The target is a DUF3467 domain-containing protein from Methanosarcinales.

Target sequence: MDKENKTEQTAEKVKRIDFTFYSNLAMVSCSDSDFFIDFMQGPPEGDALSTARIFMAPEHAKRVLKALEKVITEFEERKQVQEE

Starting nanobody, numbered sequentially along its chain: QVQLVESGGGLVRTGGSLRLSCAASGSSSSNRLYKWYRQAPGLQREWIATILPFDPPDYASSVEGRFTGSRENEETVYLYLNNLEPEDTAVYYCEVYVNRDNRNYWGQGTQVTVSS

All structures and binding effects here are computed rather than measured, and may be mistaken.

## Step 1: Binder positions 30 and 52

The predicted consequence of the swaps S30R and L52G is a loss in binding. In the starting binder, S30 in CDR1 hydrogen-bonds to and rests against target S29, while L52 in CDR2 grazes target L25. The variant cannot be placed reliably. Arginine may be too long for the close fit, and glycine may loosen CDR2.

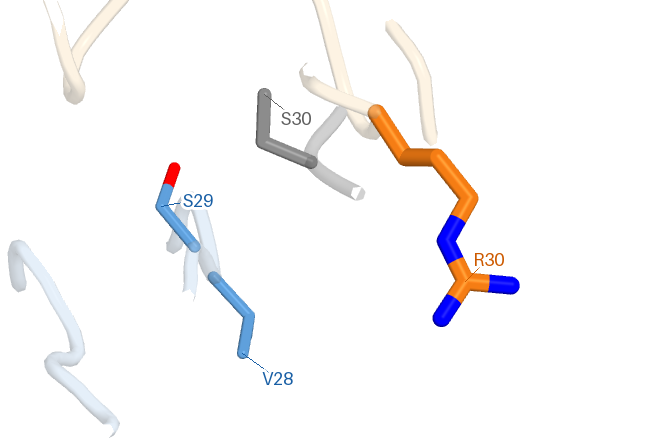
S30R overlaid on the earlier pose near target V28 and S29, with the old side chain gray, the new one orange and target residues blue. Only one of the repeated predictions is pictured each time, with dashes for its possible hydrogen bonds; the text goes by what most predictions agree on, which may be fewer bonds.

## Step 2: Binder positions 30 and 97

With S30R and Y97F, the binder is expected to end up binding worse. Y97 in CDR3 lies against target M27 and M40, and phenylalanine keeps its ring but drops the hydroxyl. Again no dependable pose emerges. The recurring arginine is a suspect, though it is never tested alone.

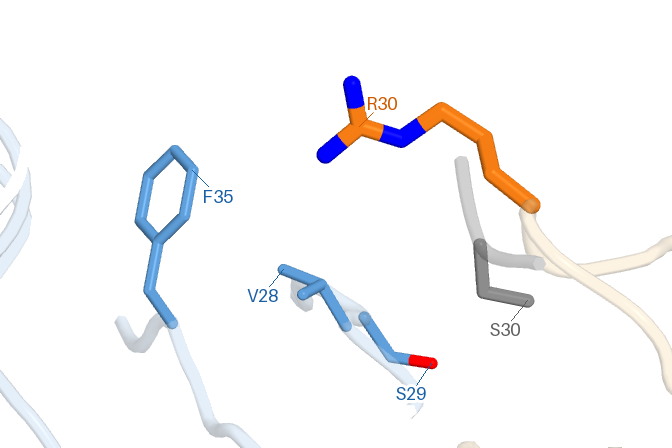
S30R overlaid on the earlier pose near target V28, S29 and F35.

## Step 3: Binder positions 30, 97 and 100

The modelled grip of the S30A, Y97L, R100Q variant loosens. Alanine lacks the hydroxyl for bonding to target S29, leucine offers the methionines no flat ring, and glutamine shortens the CDR3 side chain resting on target F36. With the pose uncertain, any of these could matter.

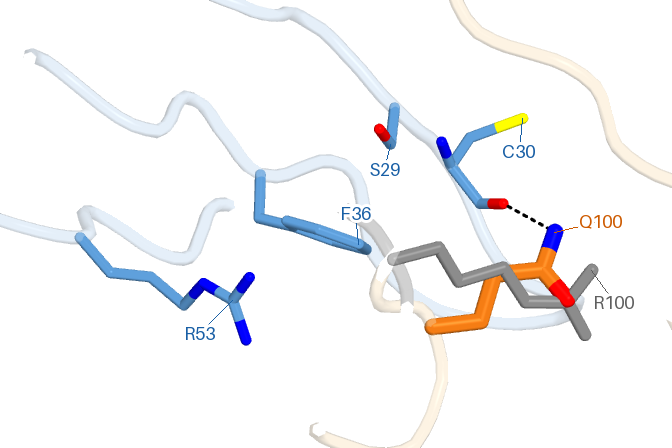
R100Q with target S29, C30, F36 and R53.

## Step 4: Binder positions 31, 50 and 99

Carrying N31L, T50L and N99Y, the binder is predicted to underperform the starting design. N31 hydrogen-bonds to the backbone of target V28, and T50 in CDR2 to that of target P44. N99 bonds to target M27, S29, D38 and R53. Larger, greasier replacements plausibly disrupt this polar network, and the variant finds no convincing placement.

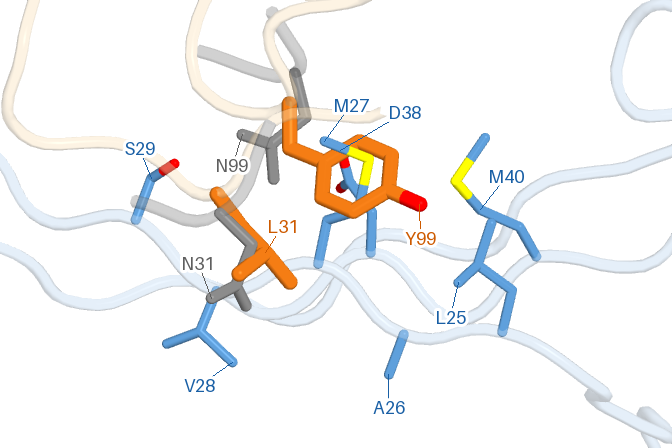
N99Y and N31L overlaid on the earlier pose near target M27, V28, S29 and D38.

## Step 5: Binder positions 30, 31 and 58

For S30T, N31S and D58S, the computed result is a large gain in binding. T30 keeps the hydrogen bond to target S29. S31 preserves the bonds to target V28 and now nestles against it and M27, while S58 in CDR2 only brushes target P44, where aspartate packed.

Binder S29 also gains backbone bonds to target S29 and C30, although packing on target L25 and the T50 bond are lost. Small hydroxyl side chains may let CDR1 lie closer along the target strand, but no swap can take sole credit. All three carry forward in the best design so far.

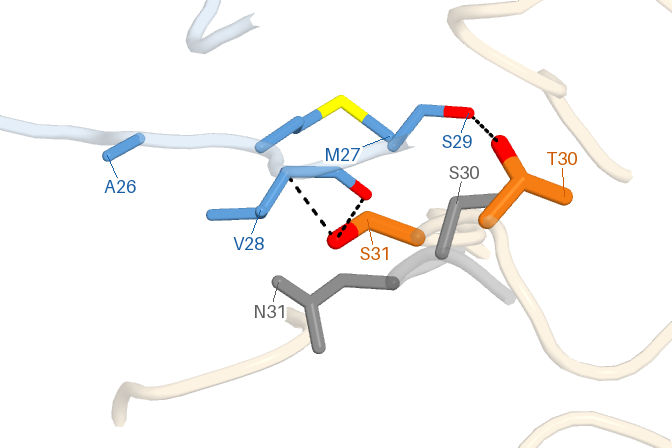
N31S and S30T with target A26, M27, V28 and S29.

## Step 6: Binder positions 29, 35 and 99

As for S29N, K35M and N99Q, predicted binding ends up weaker. N29 keeps the backbone pairing with target C30, and Q99 reaches more target residues than asparagine, including V28 and F36. M35, however, gives up lysine's hydrogen bonds to the backbone of target E45 and G46. That loss may outweigh the added contacts.

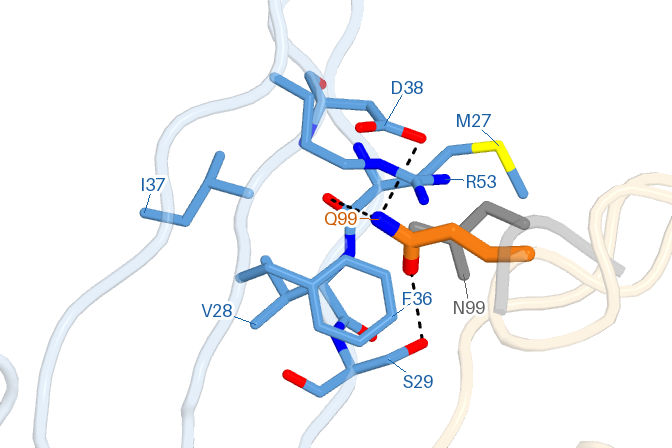
N99Q with target M27, V28, S29, F36, D38 and R53.

## Step 7: Binder positions 33, 58 and 99

The grip of the L33I, S58A, N99S variant is predicted to slacken. I33 still meets target M27, A58 settles on target P44, and S99 retains asparagine's partners while adding target S29. Binder S29 and K35 each lose a bond, but others form, so the contacts do not clearly explain the decline.

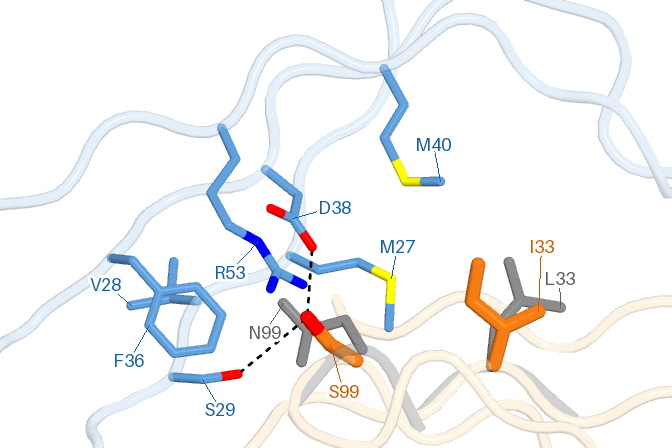
N99S and L33I with target M27, S29, D38 and R53.

## Step 8: Binder positions 28, 29 and 55

The binder bearing S28R, S29F and D55Q outperforms the best design so far in predicted binding. F29 keeps serine's backbone bonds and adds packing against target C30. Position 28 has no lasting contact before or after, and position 55 still skims target N24 and L25.

Binder P53 regains target L25, while F54 leaves target V28 and R100 leaves target C30 and F36. The new packing may help, as may adding positive charge and removing negative charge near an acidic target. All three swaps are kept.

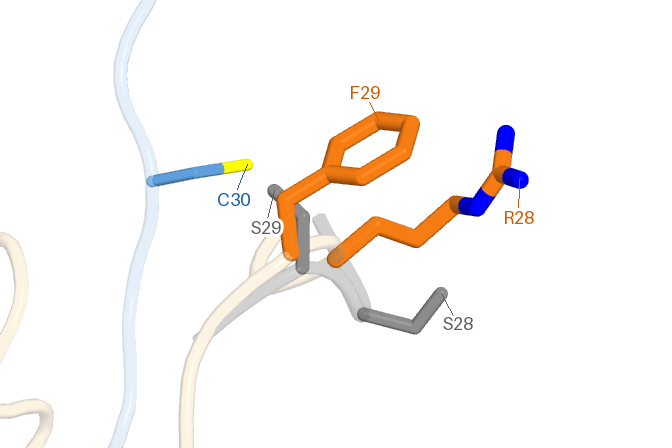
S29F and S28R with target C30.

## Step 9: Binder positions 30, 33 and 35

The modelled effect of T30P, L33F and K35L is a large loss in binding, with no trustworthy pose. Proline removes the hydroxyl bonded to target S29 and constrains CDR1. Phenylalanine may crowd target M27, where leucine fits, and L35 cannot make the salt bridge that K35 now forms with target D47.

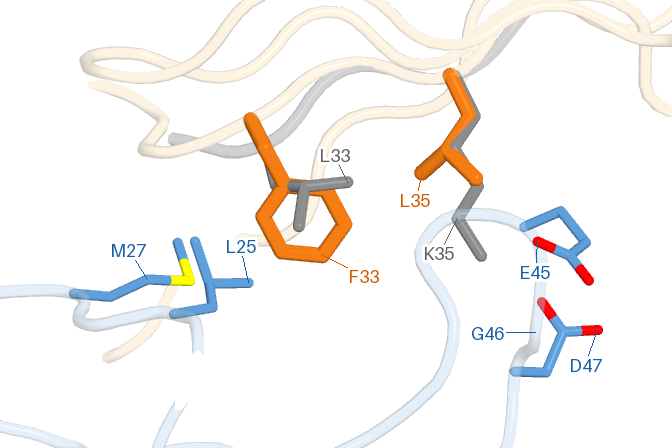
L33F and K35L overlaid on the earlier pose near target M27, G46 and D47.

## Step 10: Binder positions 29 and 32

With F29Y and R32K, the binder is expected to bind better. Y29 keeps the backbone pairing with target C30 but loses the packing there and the bond to target S29. K32, like arginine, only grazes target M27. The benefit may be indirect, since binder T30 and R100 now both press against target S29, with R100 also hydrogen-bonding to it. Both swaps join the best design so far.

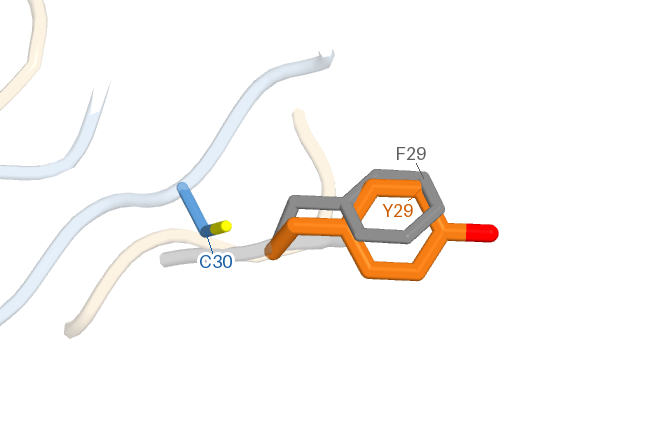
F29Y with target C30.

## Step 11: Binder positions 54 and 99

The computed grip of the F54Q, N99R variant loosens sharply, and its placement is unreliable. F54 makes only glancing contact with target A26, whereas N99 bonds to target M27, D38 and R53. Arginine might pair with D38, but its bulk and its charge so near R53 could be costly.

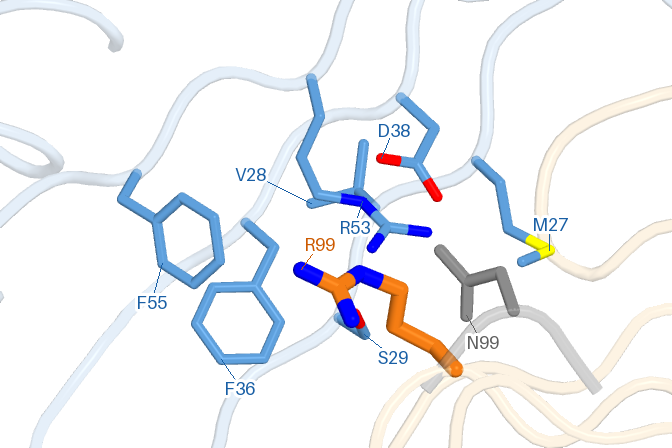
N99R with target M27, F36, D38 and R53.

## Step 12: Binder positions 29, 99 and 100

Carrying Y29Q, N99D and R100Y, the binder is predicted to fall far short of the best design so far. No credible pose is found. Glutamine could in principle keep the backbone pairing with target C30, but D99 would set a negative charge beside target D38, and tyrosine cannot replace R100's salt bridge with target D34.

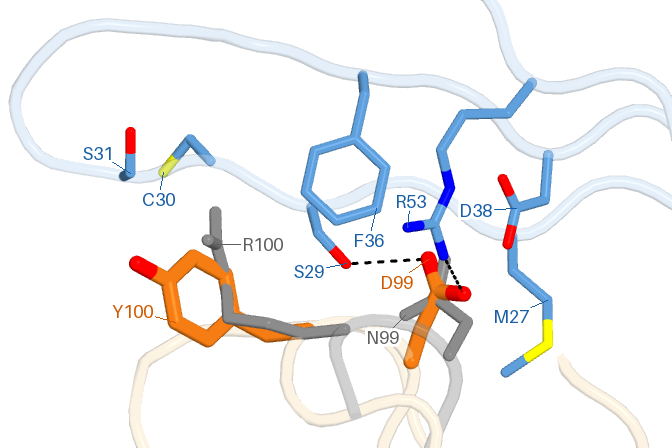
N99D and R100Y with target M27, S29, F36, D38 and R53.

## Step 13: Binder positions 31 and 33

For S31N and L33I, the prediction is a loss in binding. Both positions keep their contacts with target M27, and N31 still bonds to target V28. Elsewhere, binder T30 stops packing on target S29, and R100 loses its bonds to target S29 and D34. A subtle loop shift may be responsible. L33I also appears in step 7, so restoring asparagine need not be the cause.

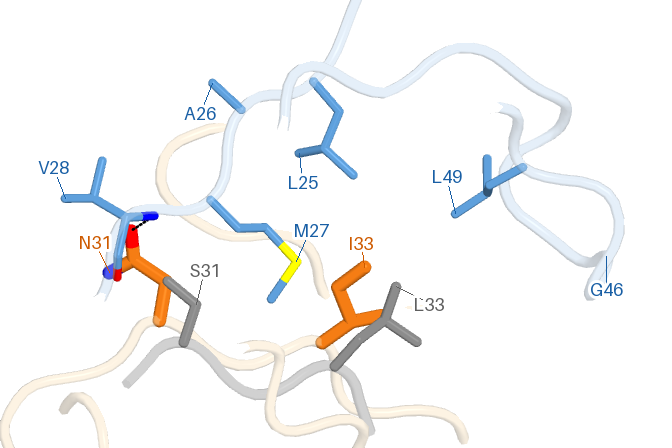
S31N and L33I with target L25, A26, M27 and V28.

## Step 14: Binder positions 29, 35 and 100

As for Y29L, K35E and R100Y, modelled binding ends up much worse. L29 keeps the backbone pairing with target C30, and Y100 lies against target S29, S31 and F36, but the salt bridges to target D34 and D47 both vanish. E35 brings negative charge toward the acidic loop, and binder T50 and S58 lose bonds there, consistent with repulsion.

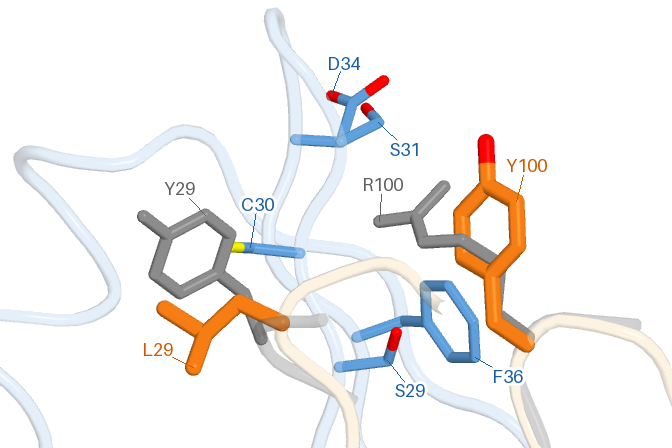
R100Y and Y29L with target S29, C30, S31, D34 and F36.

## Step 15: Binder positions 29, 32 and 101

The predicted grip of the Y29F, K32Y, D101F variant weakens greatly. F29 recovers packing on target C30, Y32 hardly meets target M27, and position 101 in CDR3 still makes no stable contact. As in step 13, binder R100 loses its bonds to target S29 and D34, suggesting that peripheral residues help position it. The contacts leave the size of the drop unexplained.

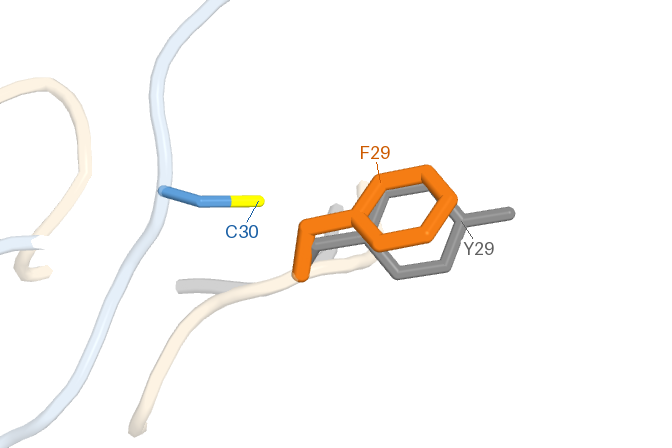
Y29F with target C30.

## Step 16: Binder positions 31, 55 and 100

The binder with S31T, Q55I and R100G is computed to bind far less well than the best design so far, with no settled pose. Threonine adds a branch where serine fits against target M27 and V28, and isoleucine replaces a polar residue skimming target N24 and L25. Glycine removes the whole side chain that engages target S29, D34 and F36.

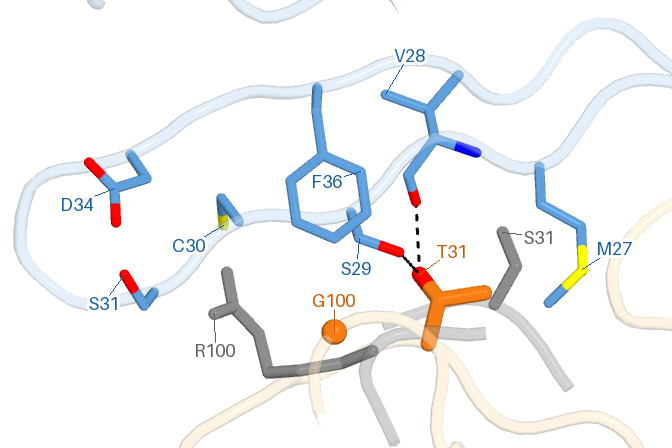
S31T and R100G with target M27, V28, S29, D34 and F36.

## What the target asks of a binder

The best design overall comes from step 10 and carries S28R, S29Y, S30T, N31S, R32K, D55Q and D58S. It is predicted to bind far better than the starting nanobody, with moderate confidence in its interface.

Final sequence: QVQLVESGGGLVRTGGSLRLSCAASGSRYTSKLYKWYRQAPGLQREWIATILPFQPPSYASSVEGRFTGSRENEETVYLYLNNLEPEDTAVYYCEVYVNRDNRNYWGQGTQVTVSS

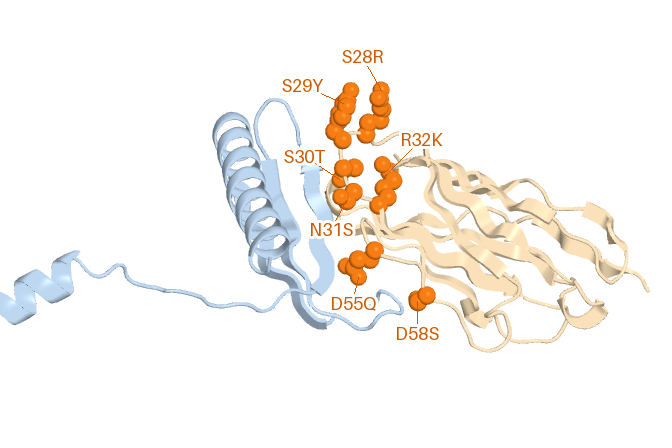
The whole final complex, with the target pale blue, the binder pale orange and side chains that differ from the start as orange spheres.

Because swaps come in groups, individual preferences are inferred. The predictions favor a CDR1 that pairs its backbone with target V28 and C30, with tyrosine at binder position 29 and small hydroxyl side chains at 30 and 31. Binder L33 and Y97 supply nonpolar surface for target M27, as L52 and P53 do for target L25. Binder W47, T50 and S58 hold the loop at target P44 and E45.

They also favor positive side chains at binder positions 35 and 100, facing target D47 and D34, and asparagine at 99, where every variant with a replacement fares worse. They disfavor arginine or proline at binder position 30, negative charge at 35 or 99, and giving up either salt bridge for extra packing.